# Designing a minibinder for ACR COG1399

This site on ACR COG1399, from Eubacteriales, poses a double chemical problem. One part is rich in acidic side chains, which need polar partners when shielded from water, while another presents a greasy cluster of phenylalanines. A single 68-residue minibinder has to meet both.

Target sequence: MNINLYDVLTVVGKEMSIETSLEQLQEDFQGEQLVLNSKEPFCVTLKCLEKNVVQIQCNLTIEAKRSCSRCLDDVMCEYPLTICRTVNVEKKEAYTDDASETDEICYIEDCTLDIDRLVLDELFTIIPMNVLCKEDCKGICKVCGTNLNKSTCNCDQTVPDPRMAVFSDIFNQFKEV

Starting binder: SREMDIMMIEIHIEAIERNIKHLKRLIRRLKSTSDGKKSKQLIKNIKSVLRHIKMNTMFIEVLIEWLQ

Structure prediction before any mutation:
């Protein structure tokens, strides 16, 4: 969804609020394809602070369909976001909290705010690299790919390949919770 | 095979590139925020990204040794 910022920028101190939602947004995160929805509609509040400077505020919860890192089954995740950004629309830069520096932004072009881009820019700083369907996920069988949480297999689990033993040792060193 | 080992090396290199891009995003946000709760979450995520990069590097080193 795109919001034209021209009207809010006409008068310093002008405020406006727009209700919107995110539906079926598909994005790549570190090689994982995510499908994102807002749990419910949310408001975006815009306030002109000075010439060409707008404060953008919104609170929302994102629902994300992710894949379990061990068994690859679907996992439904919820991520609450609190967004507050102060941006120069002309320069396309956001101020730091202490206003000592600025950073380029991807969610404003041609005096237009791209809500999807804004939400993604925040979301991708808070979501974890990996998720599990449950704490004690059994994963998949290394031989046949069977999801060991749902069924069993009779595959031989002996060490089949010396090279795979080395890879297993590396994985074990970096095993995450 | 040699071809598969090279392909695996390329996969880990691409993962490192994605992880470095993500690390840069997290560092930029850490610089811009003064909220202690957000900073703690960002640091947790930074540590996770660094761990992934270390693992990718170790895979590449092993695969390179096998090409000799």
């Amino acid at each position: 969804m795109n919001i034209n910022l021209y009207d809010v920028l006409t008068v310093v101190g002008k405020e406006m609020s727009i209700e919107t939602s995110l539906e079926q947004l598909q994005e790549d995160f570190q090689g994982e394809q995510l499908v994102l929805n807002s749990k419910e509609p949310f408001c975006v509040t815009l306030k002109c602070l000075e010439k060409n400077v707008v404060q953008i505020q919104c609170n929302l919860t994102i629902e994300a369909k992710r894949s379990c890192s061990r068994c690859l089954d679907d996992v439904m995740c919820e991520y609450p976001l609190t967004i507050c950004r102060t941006v120069n629309v002309e320069k396309k830069e956001a101020y730091t909290d202490d206003a000592s520096e600025t950073d380029e932004i991807c969610y404003i072009e041609d005096c237009t705010l791209d809500i999807d881009r804004l939400v993604l820019d925040e979301l991708f700083t808070i979501i974890p690299m990996n998720v599990l369907c449950k704490e004690d996920c059994k994963g998949i069988c290394k031989v046949c790919g069977t999801n060991l949480n749902k069924s069993t297999c009779n595959c031989d689990q002996t060490v089949p390949d010396p090279r795979m033993a080395v890879f297993s040792d590396i994985f074990n060193q970096f095993k995450e919770v | 095979s040699r071809e598969m080992d090279i392909m695996m090396i390329e996969i880990h290199i691409e993962a490192i590139e994605r992880n470095i891009k993500h690390l840069k995003r997290l560092i930029r946000r850490l610089k811009s925020t003064s909220d202690g709760k957000k900073s703690k979450q960002l640091i947790k995520n930074i540590k996770s990204v660094l761990r992934h990069i270390k693992m990718n590097t170790m895979f590449i080193e092993v695969l390179i040794e096998w090409l000799q």

The binder's first helix runs to position 32, and a loop leads to the second, which holds positions 38 to 66. Every structure and every shift in binding described here is computed, and none has been checked by experiment. Each candidate mutates the running best, and its mutations carry forward only if the modelled interface improves.

## R to V at position 25, F to T at position 59

R25 rests on target F124 and T125, and F59 on target F167, I170 and F171. What do smaller residues do?

The modelled interface deteriorates. V25 only grazes T125, and T59 reaches just F167. Lost packing at one or both positions is the likely cause.

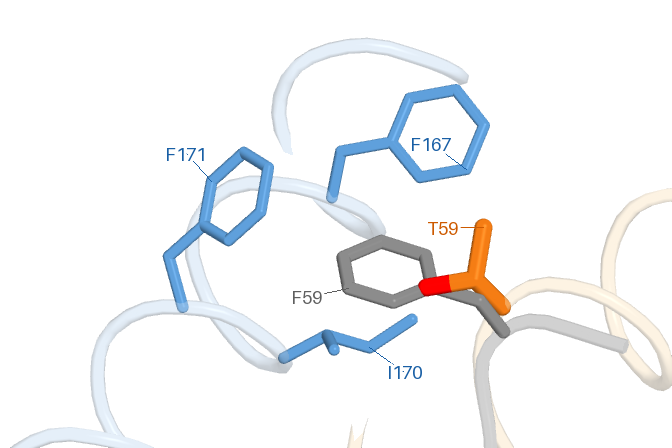
F to T at position 59, with the old side chain gray, the new orange, and target F167, I170 and F171 blue. Only one of the repeated predictions is pictured each time, with dashes for its possible hydrogen bonds; the discussion ignores those that don't recur across predictions.

## R to Q at position 51, L to M at position 63

R51 lies against target F174, and L63 against target F167. Do their identities matter?

Predicted binding is about the same. Both replacements keep those partners, and Q51 adds target V177, suggesting that the charge is dispensable.

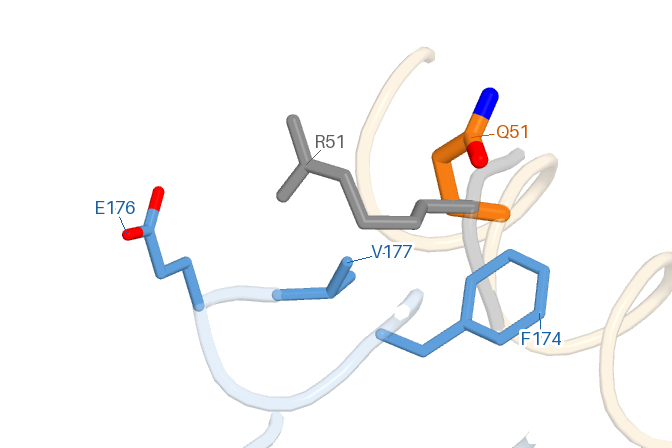
R to Q at position 51, beside target F174, E176 and V177.

## K to Y at position 31, F to T at position 59

K31 brushes target T96 and E101, while F59 sits in the phenylalanine cluster. How does this pairing fare?

The modelled interface holds level. Y31 hydrogen-bonds to E101, and T59 retains only target F167. Unless tyrosine compensates, this implicates position 25 in the earlier decline.

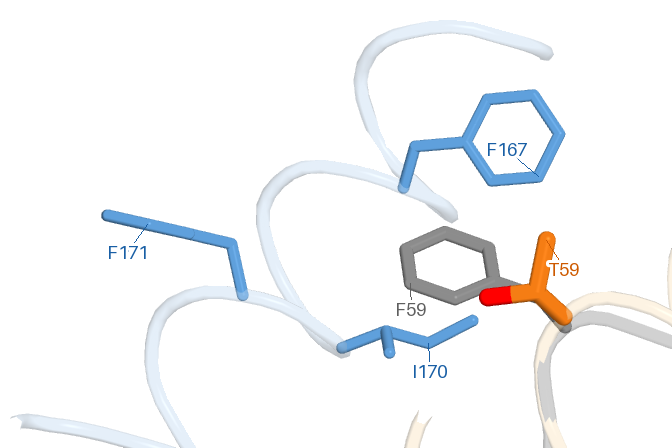
F to T at position 59, facing target F167, I170 and F171.

## S to Y at position 34, L to E at position 42

Loop residue S34 hydrogen-bonds to target D97, and L42 skims target T125. What do a ring and an acid bring?

This candidate is expected to be a weaker binder. Y34 leans on D97 without hydrogen bonds, and binder S32 loses its own bond there. E42 still skims T125. The lost bonds or the added negative charge could be responsible.

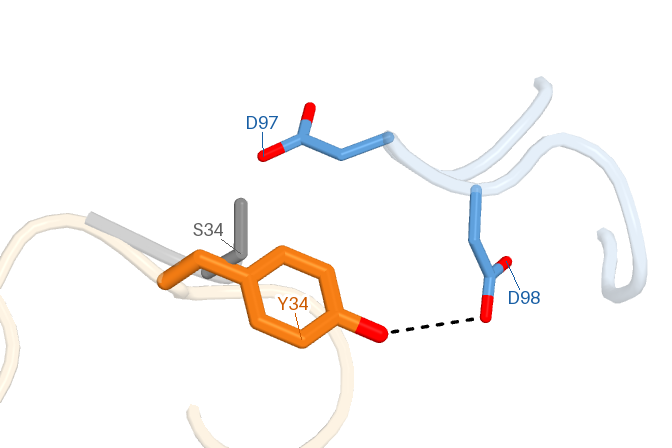
S to Y at position 34, near target D97 and D98.

## R to K at position 28, V to I at position 49

R28 forms a salt bridge with target D103, and V49 contacts target M129. Are close relatives interchangeable?

Here the modelled interface deteriorates. Both residues still touch their partners, but K28 makes no salt bridge, perhaps because lysine lacks arginine's reach.

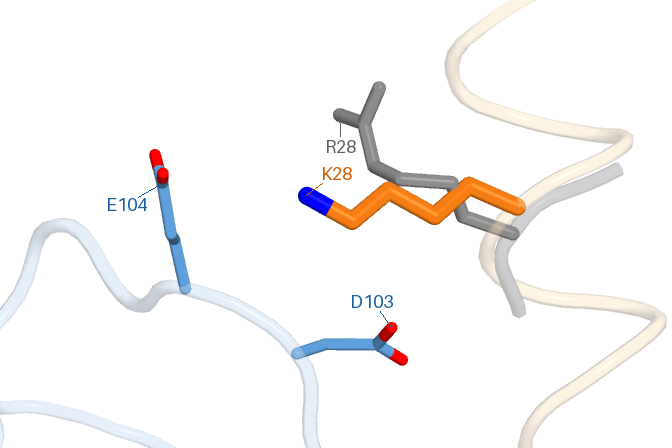
R to K at position 28, beside target D103 and E104.

## R to E at position 29, V to F at position 62

R29 pairs with target D121 and E122 but lies near the target's positive R85. V62 touches target V166. What follows from reversed charge and extra bulk?

The candidate is expected to be a far weaker binder, and no reliable bound arrangement emerges. Repulsion between acids is plausible, as is crowding by F62.

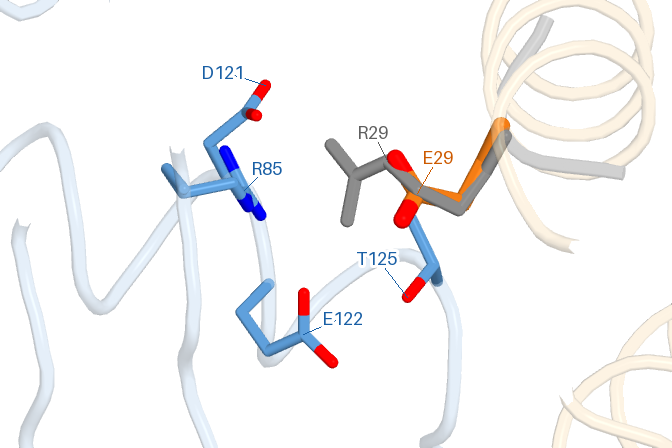
R to E at position 29, among target R85, D121, E122 and T125.

## R to L at position 18, F to L at position 59

R18 bonds through its backbone to target Q30, and F59 meets target F167, I170 and F171. How do leucines compare?

The modelled interface is essentially unchanged. All these contacts persist, so position 59 apparently needs no aromatic ring.

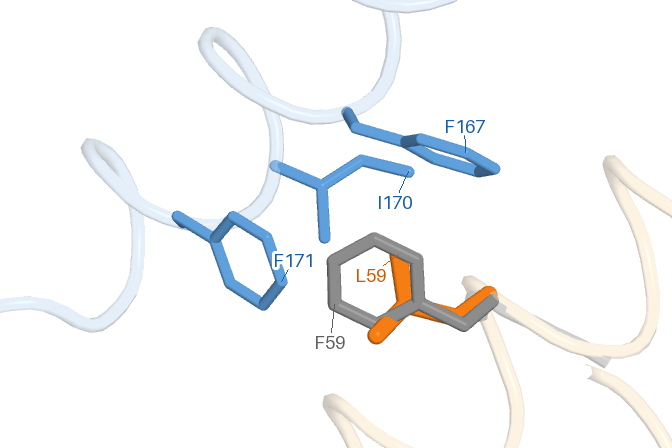
F to L at position 59, against target F167, I170 and F171.

## N to P at position 45, L to A at position 63

N45 hydrogen-bonds to the backbone of target T125, and L63 contacts target F167. How does the second helix respond?

The modelled interface deteriorates sharply, leaving no trustworthy placement. Proline cannot donate that bond and may distort the helix, while alanine probably sacrifices packing.

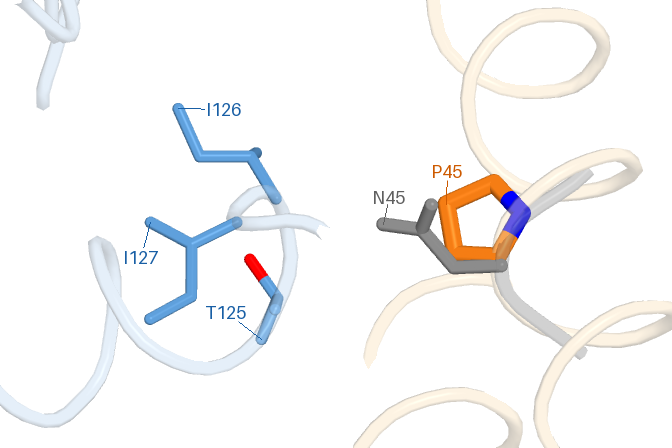
N to P at position 45, alongside target T125, I126 and I127.

## S to A at position 32, M to A at position 58

S32 touches target T96 and shares a backbone hydrogen bond with target D97. M58 spans target I170, Q173 and F174. What does trimming both do?

This candidate is expected to be a stronger binder and becomes the running best. A32 keeps both contacts, A58 retains I170, and binder S48 gains a hydrogen bond to target E176. Alanine's preference for helices may help, though neither mutation can be credited alone.

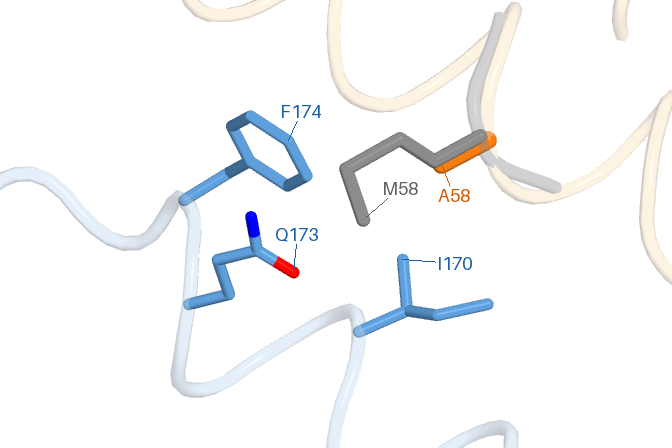
M to A at position 58, near target I170, Q173 and F174.

## R to N at position 18, N to R at position 45

R18 contacts target Q30, and N45 bonds to target T125. What if they trade places?

A weaker binder is expected. N18 keeps its backbone bond but loses packing, and R45 shifts to target I126, I127 and P128. Binder S34 and K38 each lose a hydrogen bond, possibly reflecting a disturbed fit.

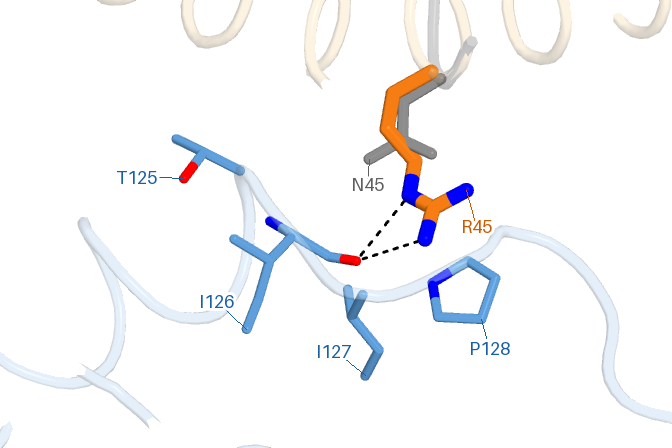
N to R at position 45, along target T125 through P128.

## H to Y at position 12, F to L at position 59

H12 has no lasting target contact, whereas F59 touches target F167, I170 and F171. What does this combination yield?

The modelled interface improves, and both mutations join the running best. L59 keeps those partners, Y12 grazes F171, and binder R25 gains a salt bridge to target D121. Leucine's earlier neutral showing hints that tyrosine contributes, perhaps indirectly.

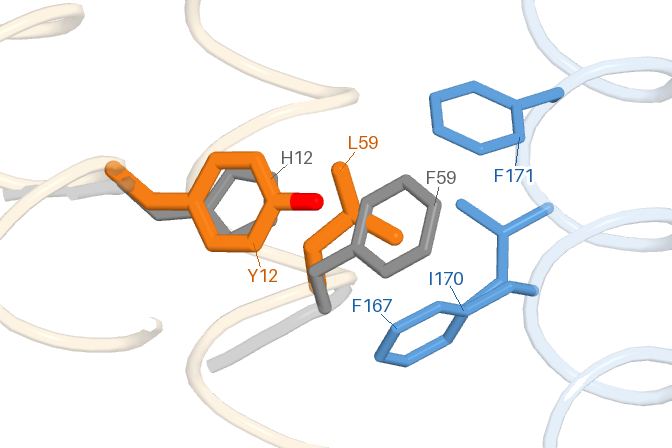
F to L at position 59 and H to Y at position 12, with target F167, I170 and F171.

## H to R at position 22, Q to L at position 41

H22 nestles against target F29 and Q30, while Q41 brushes target I126. How are the replacements received?

The modelled interface deteriorates greatly. R22 keeps F29 but leaves Q30 for target F124 and T125, and L41 finds no stable partner. Binder R18 loses target Q30 and G31, suggesting that releasing this target loop is costly.

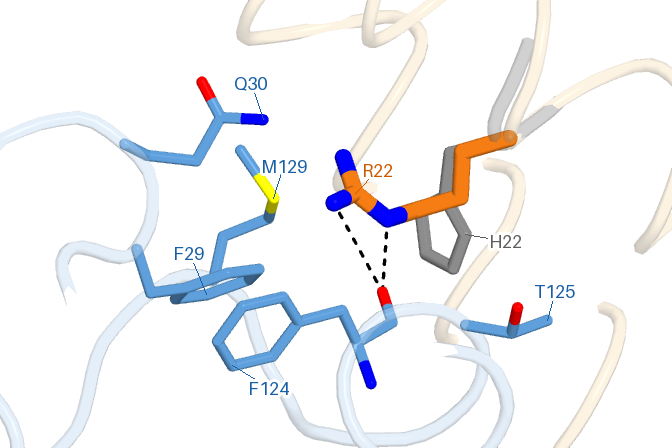
H to R at position 22, with the old binder laid onto the new pose, near target F29, Q30, F124 and T125.

## D to Y at position 5, K to Y at position 38

D5 and K38 form salt bridges with target R163 and E122, respectively. Can tyrosines substitute?

Predicted binding stays comparable. Each tyrosine hydrogen-bonds to the same partner, which may offset the lost charge pairing.

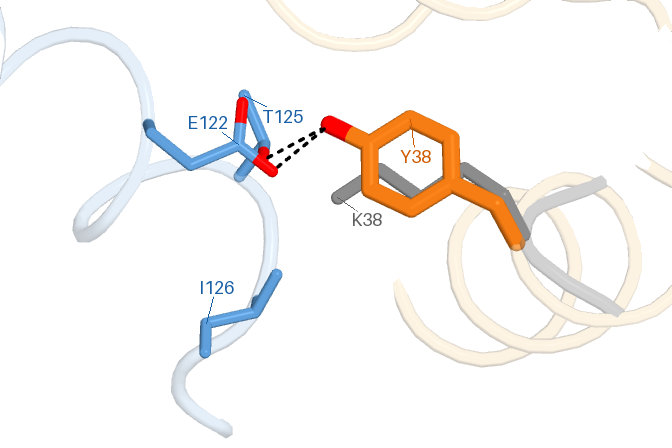
K to Y at position 38, beside target E122, T125 and I126.

## E to K at position 61, V to A at position 62

E61 has no regular partner, and V62 rests on target V166 and I170. Does altering these neighbours register?

The modelled interface fares about the same. K61 remains unengaged, and A62 makes only glancing contact, so close packing here seems optional.

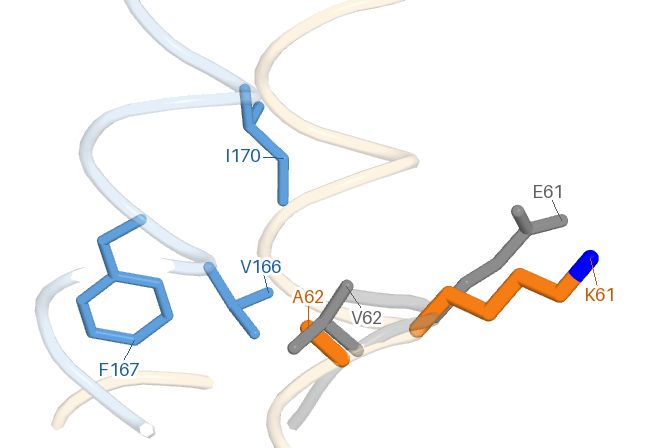
V to A at position 62 and E to K at position 61, with target V166, F167 and I170.

## D to L at position 35, R to T at position 51

D35 grazes target D97, and R51 lies along target F174 and E176. What does removing both charges do?

An equally strong binder, roughly, is expected. L35 makes no persistent contact, while T51 keeps F174, which may be enough.

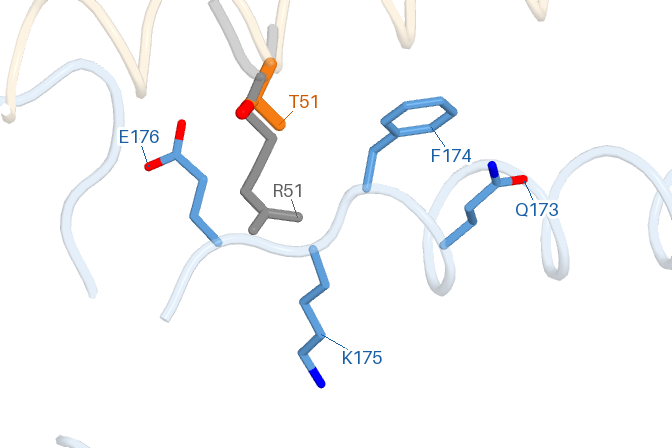
R to T at position 51, near target F174 and E176.

## R to Q at position 25, A to P at position 58

R25 bridges to target D121 and covers target F124 and T125. A58 lightly touches target I170 and F174. How do glutamine and proline fare?

The modelled interface deteriorates. Q25 trades the salt bridge for a hydrogen bond and loses F124, while P58 contacts I170. Lost charge, helix strain or both may explain it.

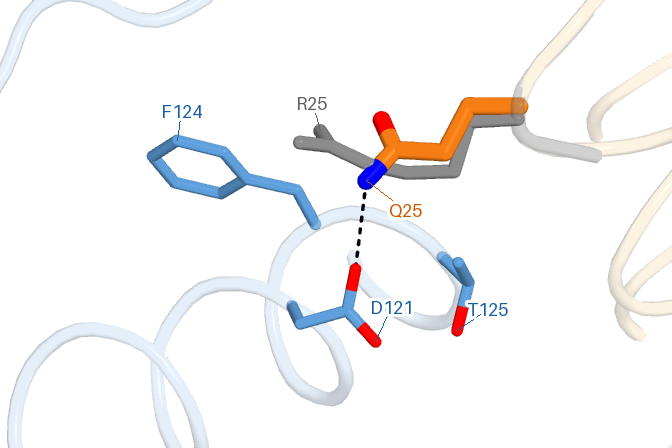
R to Q at position 25, facing target D121, F124 and T125.

## L to M at position 42, R to K at position 51

L42 scarcely reaches target T125, and R51 contacts target F174 and E176. Do these conservative mutations matter?

The candidate is expected to be a stronger binder and becomes the running best. M42 settles onto T125, K51 keeps F174, and binder R28 adds a salt bridge to target D121. Methionine's flexibility may ease the fit, though its effect is not isolated.

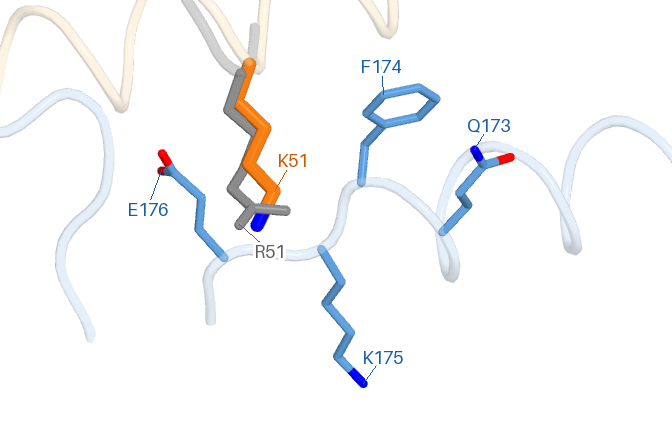
R to K at position 51, beside target F174 and E176.

## What this target wants

The overall best carries Y12, A32, M42, K51, A58 and L59. Its interface is confidently modelled, and it is expected to be a far stronger binder than the start.

Final binder: SREMDIMMIEIYIEAIERNIKHLKRLIRRLKATSDGKKSKQMIKNIKSVLKHIKMNTALIEVLIEWLQ

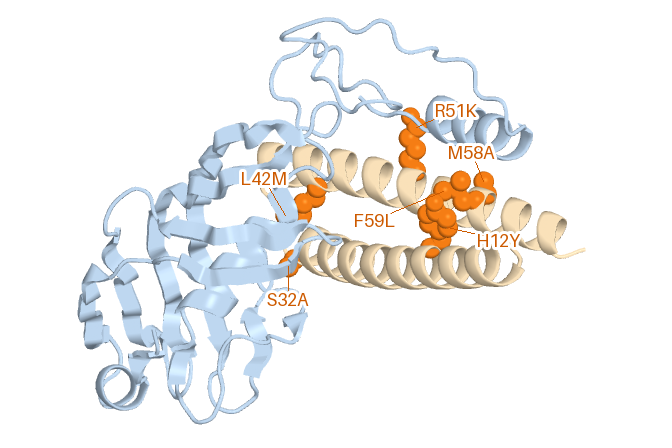
The final complex, with the target pale blue, the binder pale orange and mutated side chains as orange spheres.

The predictions favor arginines at binder positions 25, 28 and 29, facing target D103, E122 and D121. They also favor histidine at 22 against target F29 and Q30, and small hydrogen-bonding residues at 34 and 45.

Against the phenylalanine cluster, the favored design places nonpolar side chains at 55, 59, 63 and 66. Leucine suffices at 59, alanine at 32 and 58 and methionine at 42 accompany gains, and 51 tolerates variety.

The predictions disfavor prolines in the second helix, acids at 29 or 42, and arginine at 22 or 45. Because the mutations come in pairs, each of these preferences remains an inference.